Researcher: Our target is the DUF4840 domain-containing protein from Myroides marinus, and the binder is a nanobody. I'm numbering both chains sequentially as shown, not by an antibody scheme.

Target sequence: MNKVIRTKSFMLLFSLVGISFASCSSDDNSNMPVNEPVTLEEINGAYTGKAKIGQGNVVNEVNAAFLVKENVLSFEEFPIKEIVGSVIEDKSKVDETVAKIGKVEYKIDFKATLNNTKTAVIFDFTPKALELNVPEGEAVKKVVANVVAPVQGAFVKQGISVLSFQVDVDKVTVDGTEKGEFVKIKYVFHPFAKKSK
Starting binder: QVQLQESGGGLVQAGGSLRLSCAASGNIFSNYDVGWYRQAPGKEREFVAGITNTLVPLYADSVKGRFTISRDNAKNTVYLQMNSLKPEDTAVYYCAVLRSIFLRFFDDYLYWGQGTQVTVSS

Co-folded model of the target and the binder:
Amino acid sequence: MNKVIRTKSFMLLFSLVGISFASCSSDDNSNMPVNEPVTLEEINGAYTGKAKIGQGNVVNEVNAAFLVKENVLSFEEFPIKEIVGSVIEDKSKVDETVAKIGKVEYKIDFKATLNNTKTAVIFDFTPKALELNVPEGEAVKKVVANVVAPVQGAFVKQGISVLSFQVDVDKVTVDGTEKGEFVKIKYVFHPFAKKSK
Amino acid sequence: QVQLQESGGGLVQAGGSLRLSCAASGNIFSNYDVGWYRQAPGKEREFVAGITNTLVPLYADSVKGRFTISRDNAKNTVYLQMNSLKPEDTAVYYCAVLRSIFLRFFDDYLYWGQGTQVTVSS
């Protein structure tokens, strides 16, 4: 058993699919890797991975997890550092402020469909605004982050099951007023592996 | 080096159709994702449609249901069929080869095309 090959295939997945052993063992009539057949029910479960979060030319990585169940993708702890950093005046207080807010749950409704070959599940997300109460000094700011899904998500299986998707925060309002010159935050969850239990 | 060449752009009236092509000079598409991006004057370049190296098409919300991406491996070409065009679709359209459509803002583009102008008149 070669764990290094599986690890390298997983670490080399910059696309939705890894290198298939079927591609290596075929008569080479196709150089394209293939996804395994999937069902809609297979999307349900717990997922873990590293989120890449970009704002302007800054990129951060965080470990994250979410649950997929009953057409809802749920975070128990959604990453809020970049939202907080966009709305507080004293940028040295971002980590302290995130800690004061604590864990932020966030749920995203979706519609899922099989592709024509039944080798991927395609996600159309309908994210709702994310609302936060952000303390700064003696005040508490009511922050509303507008969340959009700029591209469909996908679930595929090639040895392991992975889910990939993106959401963006494209504007924020603070106490009912849209923040000017807000720099879009891009949240990329790719790839997130389904836990086998 | 691999070169990407877009074609099929032009002027069309609203409600019309165009088919864009992206031809590669080498056999590049079998192992990589291919994306179409567009940029209007004064705006950021935005994702339009992509197709993974396992032929899974994914779309931006603004174009799904109107645009269809496909790949012809025999011709080493990716197509974007654009139907029900609107004036807001006016932009330069670029083809790109990527390690992943989801990693595009981390500068993981392997190759870019030169772009083709699409203009949709009202």
């Amino acid at each position: 058993m070669n764990k290094v090959i599986r690890t390298k295939s997983f670490m080399l997945l910059f696309s939705l699919v890894g290198i298939s052993f079927a591609s290596c063992s075929s008569d080479d009539n196709s150089n394209m890797p293939v996804n395994e057949p999937v069902t809609l029910e297979e999307i349900n479960g717990a997922y873990t991975g590293k989120a890449k979060i970009g704002q302007g030319n800054v990129v951060n990585e965080v470990n994250a997890a979410f649950l997929v169940k009953e057409n809802v993708l749920s975070f128990e702890e959604f990453p809020i550092k970049e939202i907080v950093g966009s709305v507080i005046e004293d940028k040295s207080k971002v980590d302290e402020t995130v800690a004061k807010i604590g864990k932020v749950e966030y749920k995203i409704d979706f519609k899922a469909t099989l592709n024509n070959t039944k080798t991927a599940v395609i996600f159309d997300f309908t994210p709702k605004a994310l609302e936060l109460n952000v303390p700064e000094g003696e005040a508490v700011k009511k922050v509303v982050a507008n969340v959009v899904a700029p591209v469909q998500g996908a679930f595929v299986k090639q040895g392991i099951s992975v889910l990939s998707f993106q959401v963006d925060v494209d504007k924020v309002t603070v106490d009912g007023t849209e923040k000017g010159e807000f720099v879009k935050i891009k949240y990329v969850f790719h790839p997130f592996a389904k836990k086998s239990k | 080096q691999v070169q990407l060449q877009e074609s099929g752009g032009g002027l069309v009236q609203a409600g019309g159709s165009l088919r864009l092509s992206c031809a590669a000079s080498g056999n590049i598409f079998s192992n990589y994702d291919v994306g179409w991006y567009r940029q209007a004057p004064g705006k950021e370049r935005e994702f339009v449609a992509g197709i993974t190296n396992t032929l899974v098409p994914l779309y931006a919300d603004s174009v799904k249901g109107r645009f269809t991406i496909s790949r012809d491996n025999a011709k080493n070409t990716v197509y974007l069929q654009m139907n029900s065009l609107k004036p807001e679709d006016t932009a330069v359209y670029y083809c790109a080869v990527l390690r992943s459509i989801f990693l595009r803002f981390f500068d993981d583009y392997l190759y870019w095309g030169q772009g083709t102008q699409v203009t949709v008149s009202s």

How does the starting design sit?

Modeller: In the model, CDR2 and CDR3 share the work with a little framework. On the binder's CDR2 side, T54 hydrogen-bonds to target N35 and touches P33, V56 lies on A120, L58 covers I122 and Q152, and Y59 hydrogen-bonds to Q152 through its backbone. Nearby, F47 meets V151 and K64 forms a salt bridge with D124. From CDR3, S100 and L103 reach H190, F102 lies over S164, F165 and H190, R104 hydrogen-bonds to Q166, F105 covers K186 and V188, and F106 covers K52 and V59. Every structure and every change in binding discussed here is computed, not measured in a laboratory.

Researcher: That design is the reference, then. The first candidate carries the edit F102V, where binder F102 rests on target S164, F165 and H190. Does it undermine what the reference already does well?

Modeller: Yes, the prediction is that it undermines it badly, so the reference stands. The model finds no reliable placement for V102. V is smaller and lacks an aromatic ring, so it probably covers this patch poorly.

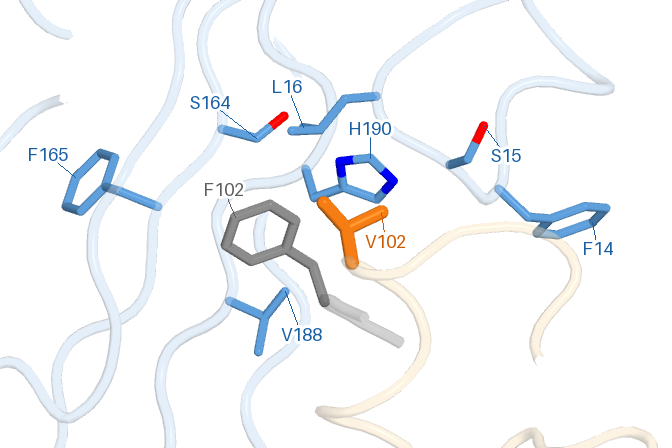
F102V laid onto the earlier design's pose, with the old side chain gray, the new one orange, and target residues including S164, F165 and H190 blue. Here and below, any dashes link polar atoms that lie close in one sampled model; some don't hold up in repeat predictions, and the text doesn't count them.

Researcher: Next, L58F. Binder L58 lies against target I122 and Q152. Claim: this candidate is a better binder than the reference. Agree or disagree?

Modeller: Disagree; it is predicted to bind far worse, and the reference is unchanged. No trustworthy pose emerges for F58. The larger aromatic ring may simply be too big for the space L58 fills.

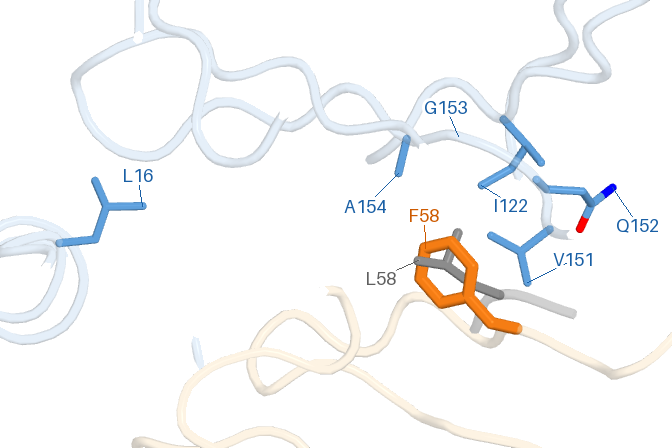
L58F beside target residues including I122, V151 and Q152.

Researcher: Same position, L58R, giving up the same contacts with target I122 and Q152. Should that edit be avoided?

Modeller: Yes, predicted binding drops sharply, and we keep the reference. R58 has no dependable placement either. A long, charged side chain is likely a poor partner for a surface that includes nonpolar I122.

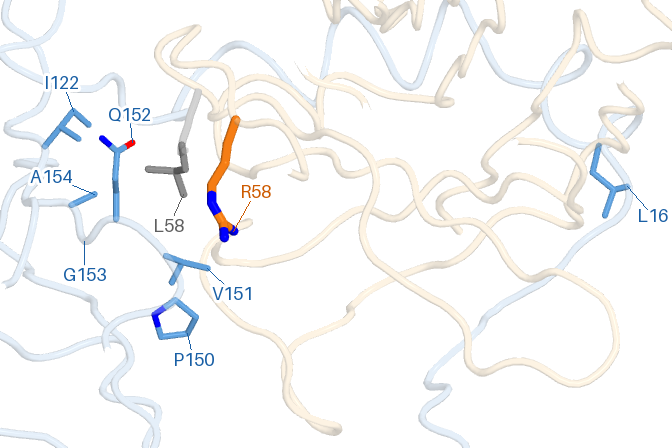
L58R beside target residues including I122, P150 and Q152.

Researcher: Now CDR3 again. Binder S100 hydrogen-bonds to target H190 and touches it. How would binding shift if the binder took on S100V?

Modeller: It would probably weaken, and by a lot, so S100 stays. The model can't settle V100 convincingly. V is bulkier than S, and its side chain can't hydrogen-bond to H190, which may explain the loss.

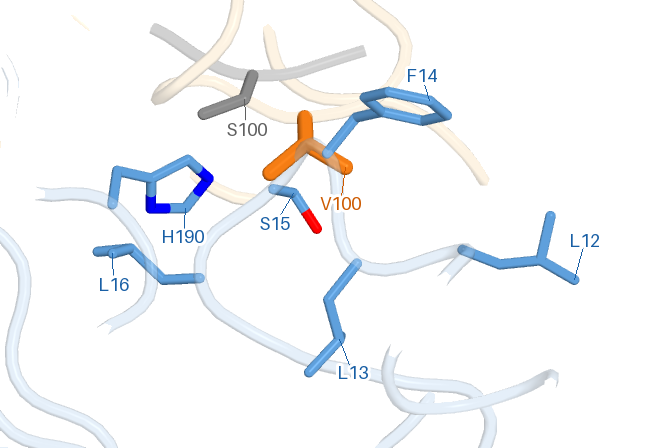
S100V laid onto the earlier design's pose, near target residues including F14 and H190.

Researcher: S100A removes the hydroxyl without adding bulk, at the same contact with target H190. Positive, negative, or null for affinity?

Modeller: Negative, most likely, and strongly so; the reference holds. A100 still touches H190, but the hydrogen bond is gone. Since the small size is kept, the lost polar contact is the likelier reason.

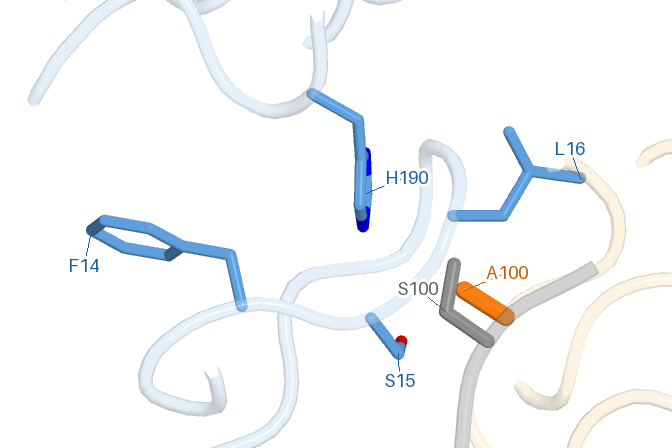
S100A beside target residues including F14 and H190.

Researcher: Back to L58, which covers target I122 and Q152. Could L58E give the binder a tighter hold?

Modeller: No, a much looser hold is predicted, and L58 remains. E58 gets no credible pose. It carries the opposite charge to R58 and does no better, so charge of either sign seems unwelcome here.

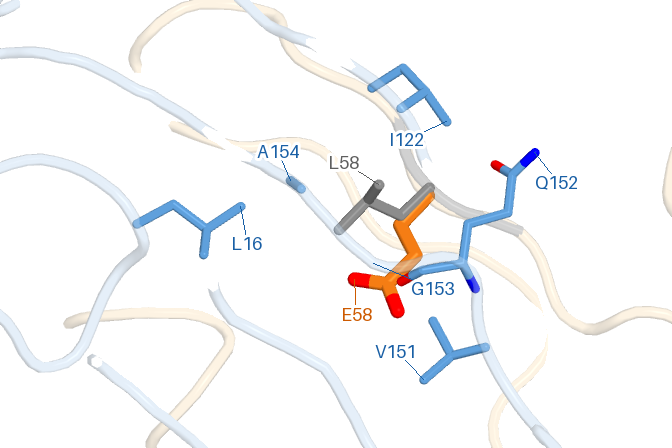
L58E laid onto the earlier design's pose, near target residues including I122 and Q152.

Researcher: S100N keeps a polar group facing target H190, where S100 both touches and hydrogen-bonds. Does it undermine what the reference does well?

Modeller: Yes, severely, according to the prediction, so the reference is kept. N100 still hydrogen-bonds to H190, but the binder shifts and the close packing there is lost. N is larger than S, so the spot may need small size as well as polarity.

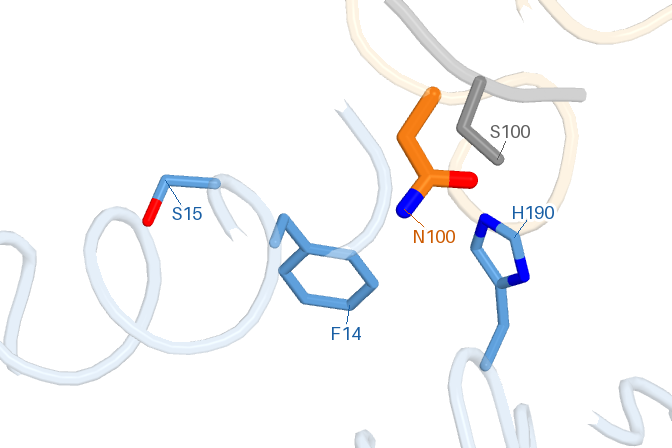
S100N beside target residues F14, S15 and H190.

Researcher: Consider F102S. Binder F102 covers target S164, F165 and H190. Claim: the edit beats the reference. Agree or disagree?

Modeller: Disagree; it is expected to bind far worse, and F102 stays in place. S102 has no pose worth trusting. A small polar side chain probably can't replace the broad nonpolar cover of F.

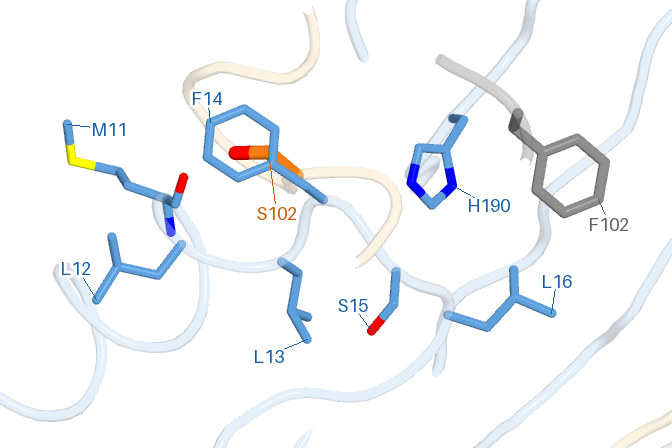
F102S laid onto the earlier design's pose, near target residues including F14 and H190.

Researcher: Binder N53, in CDR2, only grazes target V17, M32 and P33. Should N53S be avoided?

Modeller: Not necessarily; it's predicted to be neutral, and the reference is not replaced. S53 makes equally light contact, now with S20 and P33. One slight polar contact for another likely changes little.

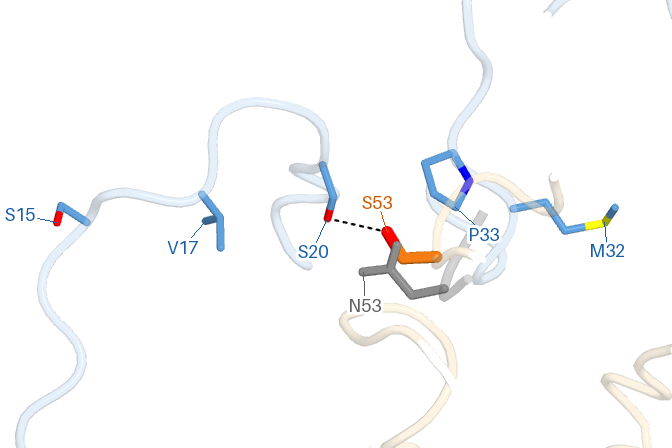
N53S beside target residues including S20, M32 and P33.

Researcher: Binder F105 rests on target K186 and V188. How would binding shift with F105K?

Modeller: It would probably weaken greatly, so F105 stays. The model offers no firm position for K105. Placing a positive charge near the target's own K186 likely invites repulsion.

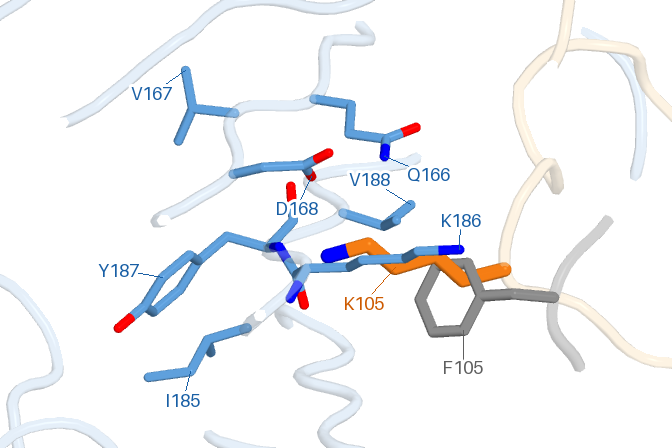
F105K laid onto the earlier design's pose, near target residues including K186 and V188.

Researcher: F102R puts length and charge where binder F102 meets target S164, F165 and H190. Positive, negative, or null?

Modeller: Negative, most likely, and by a wide margin; the reference carries on. R102 can't be placed with any assurance. It is long enough to reach, but it lacks the aromatic, nonpolar face that this patch seems to favor.

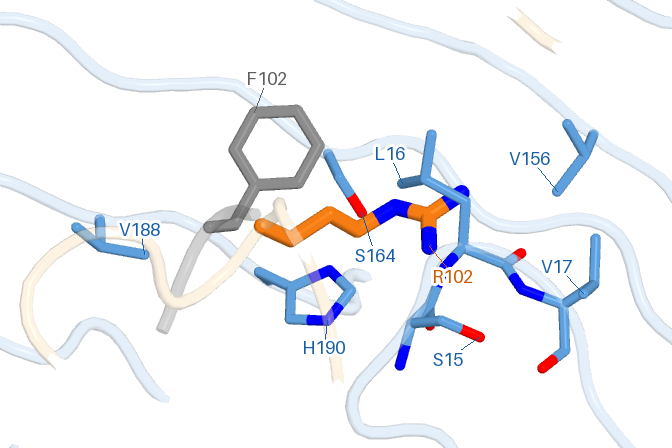
F102R laid onto the earlier design's pose, near target residues including S164, V188 and H190.

Researcher: Binder T54 hydrogen-bonds to target N35 and sits against N35 and P33. Could T54S tighten the hold?

Modeller: No, the hold is predicted to stay similar, so T54 is retained. S54 keeps the hydrogen bond to N35 but loses the packing. S has the hydroxyl without T's methyl group, and the shared hydroxyl may be what matters more.

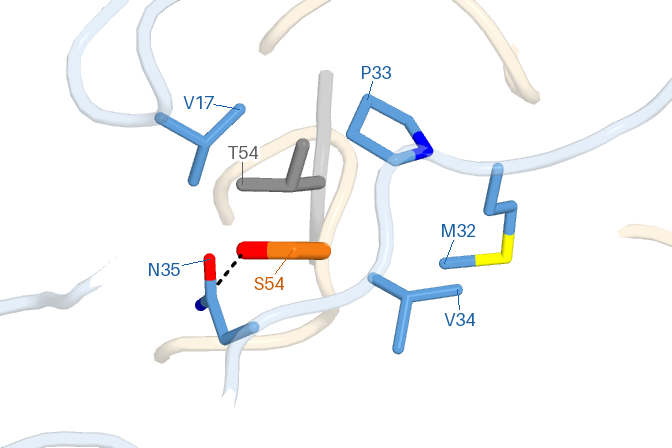
T54S beside target residues including P33 and N35.

Researcher: F106Q swaps an aromatic for a polar side chain. Binder F106 covers target K52 and V59. Does this undermine the reference?

Modeller: No, it is predicted to keep pace, though without an advance, so the reference is unchanged. The binder shifts and Q106 has no lasting contact with the target. The listed contacts don't explain why losing that packing costs so little.

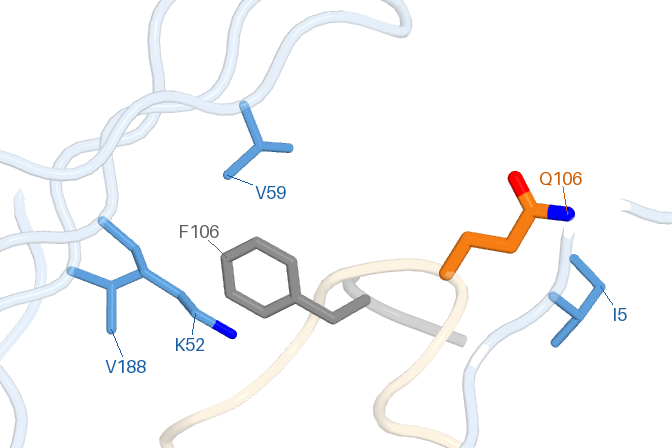
F106Q beside target residues including K52, V59 and V188.

Researcher: Y109A is further along CDR3, and binder Y109 has no steady contact with the target. Claim: this candidate is the better binder. Agree or disagree?

Modeller: Agree, it is predicted to bind better, so Y109A is carried forward in the new reference. A109 doesn't touch the target either. The binder shifts, D61 gains a backbone-to-backbone hydrogen bond with target P150, and L58 lets go of I122. Removing a bulky ring may let the binder settle differently, but the contacts don't prove it.

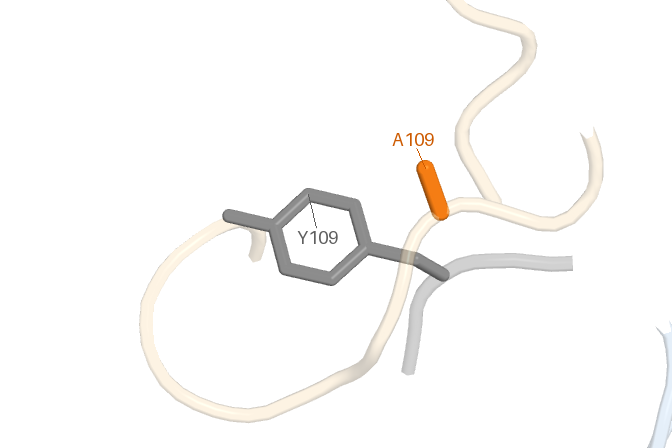
Y109A, with no target residue close enough to be drawn.

Researcher: With A109 in place, binder F105 touches target Q166 and K186. Should F105P be avoided?

Modeller: No, it is predicted to boost binding, and the reference now carries both Y109A and F105P. P105 hydrogen-bonds to K186 through its backbone and rests on K186 and V188. The binder shifts too, with F102 gaining A154 and R104 gaining V151. P is nonpolar and uncharged, so it likely suits this spot better than K did.

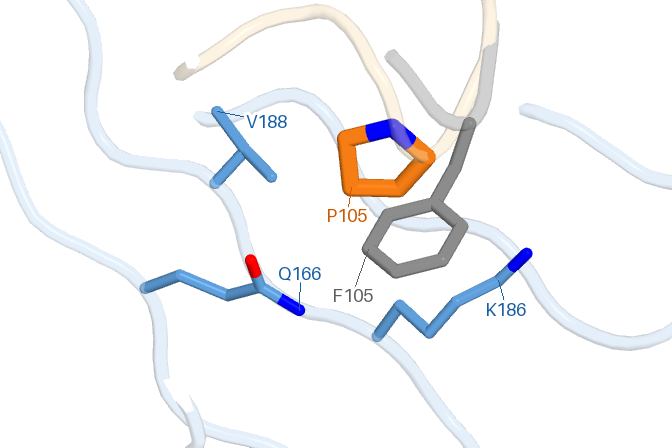
F105P beside target residues Q166, K186 and V188.

Researcher: On that reference, binder N53 only brushes target G18 and S20. How would N53R shift binding?

Modeller: It would probably not shift, so N53 stays. R53 does settle against P33, but that gain doesn't register in the prediction. Perhaps this edge of the interface simply contributes little.

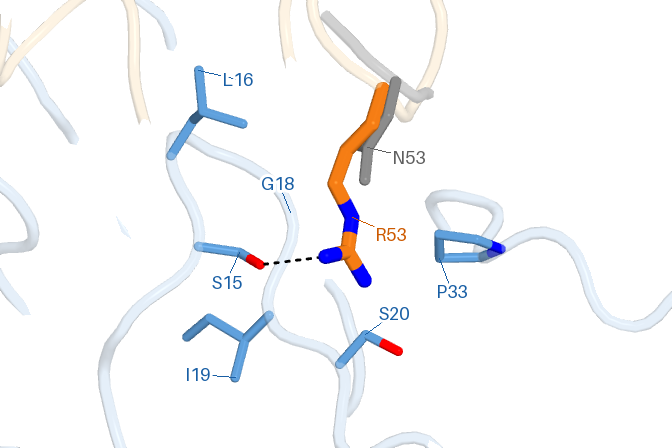
N53R beside target residues including G18, S20 and P33.

Researcher: Binder V56 lies against target A120. Is V56Q positive, negative, or null?

Modeller: Negative, most likely, and heavily so; V56 is kept. Q56 hydrogen-bonds to N115 and T117 and touches N116, but the binder adopts a different pose. Those new polar contacts evidently don't compensate, perhaps because a nonpolar match with A120 is lost.

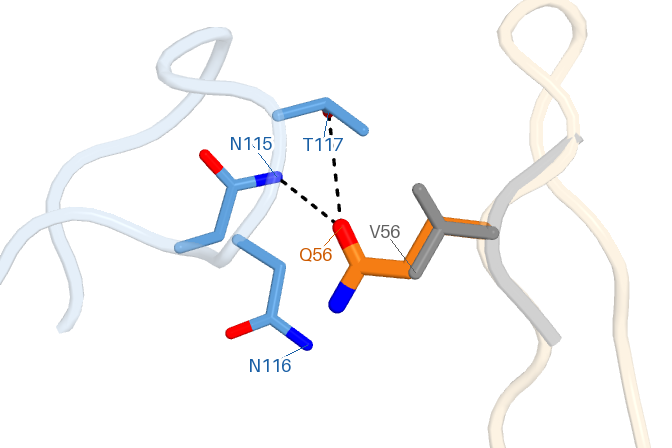
V56Q, with the old binder laid onto the new pose, near target residues N115, N116 and T117.

Researcher: L58I is a gentle change, with binder L58 now resting on target Q152 alone. Could it tighten the hold?

Modeller: No, the predicted hold stays similar, and the reference keeps L58. I58 still covers Q152, while P105 loses its contacts with K186. I and L are alike in size and both nonpolar, which likely explains why this edit is tolerated when F, R and E are not.

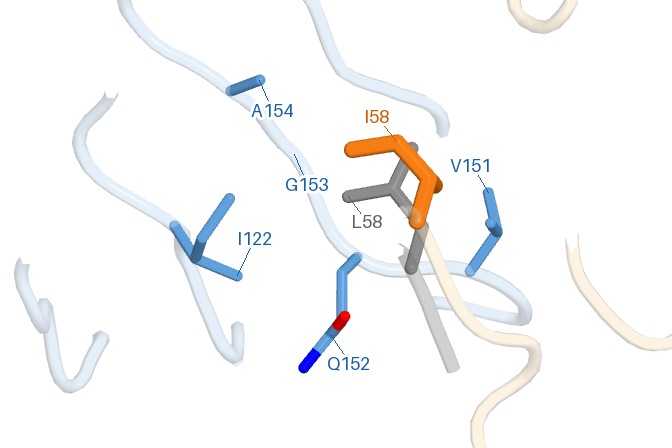
L58I beside target residues including I122, V151 and Q152.

Researcher: So which design is best overall?

Modeller: The one carrying Y109A and F105P, predicted to bind far better than the start.

Final binder: QVQLQESGGGLVQAGGSLRLSCAASGNIFSNYDVGWYRQAPGKEREFVAGITNTLVPLYADSVKGRFTISRDNAKNTVYLQMNSLKPEDTAVYYCAVLRSIFLRPFDDALYWGQGTQVTVSS

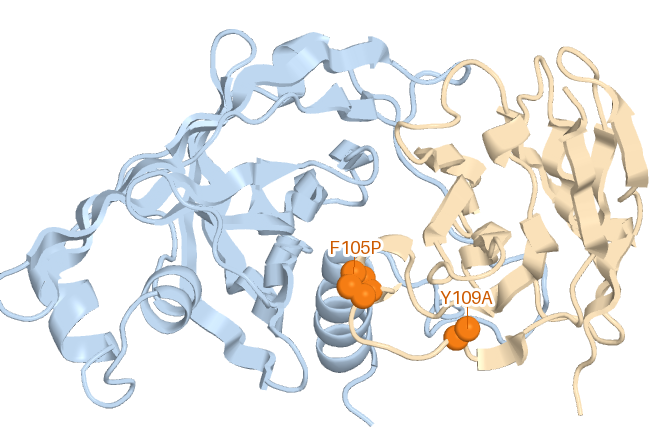
The whole final complex, with the target pale blue, the binder pale orange, and the side chains that differ from the start shown as orange spheres.

Researcher: What does this target want from a binder?

Modeller: The predictions favor an aromatic F at binder position 102, over target S164, F165 and H190; V, S and R all fail there. Position 100 wants a side chain that is both small and able to hydrogen-bond to H190: S does both, while A, V and N each fall short. At 58, a mid-sized nonpolar side chain, L or I, suits Q152; avoid F and either charge. At 56, keep V near A120 rather than Q.

At 105, P is favored over F, and K should be avoided beside target K186. A at 109 also helps, for reasons the contacts leave open. Positions 53 and 54 tolerate the edits tried, with the hydrogen bond to N35 preserved at 54. F106 tolerated Q, but only before the two improvements, so that freedom may not carry over.

Binder K64's salt bridge with D124, Y59's backbone bonds to Q152, and the contacts of F47 and R104 persist in the final model. None was tested by an edit, so keeping them is prudent, not proven.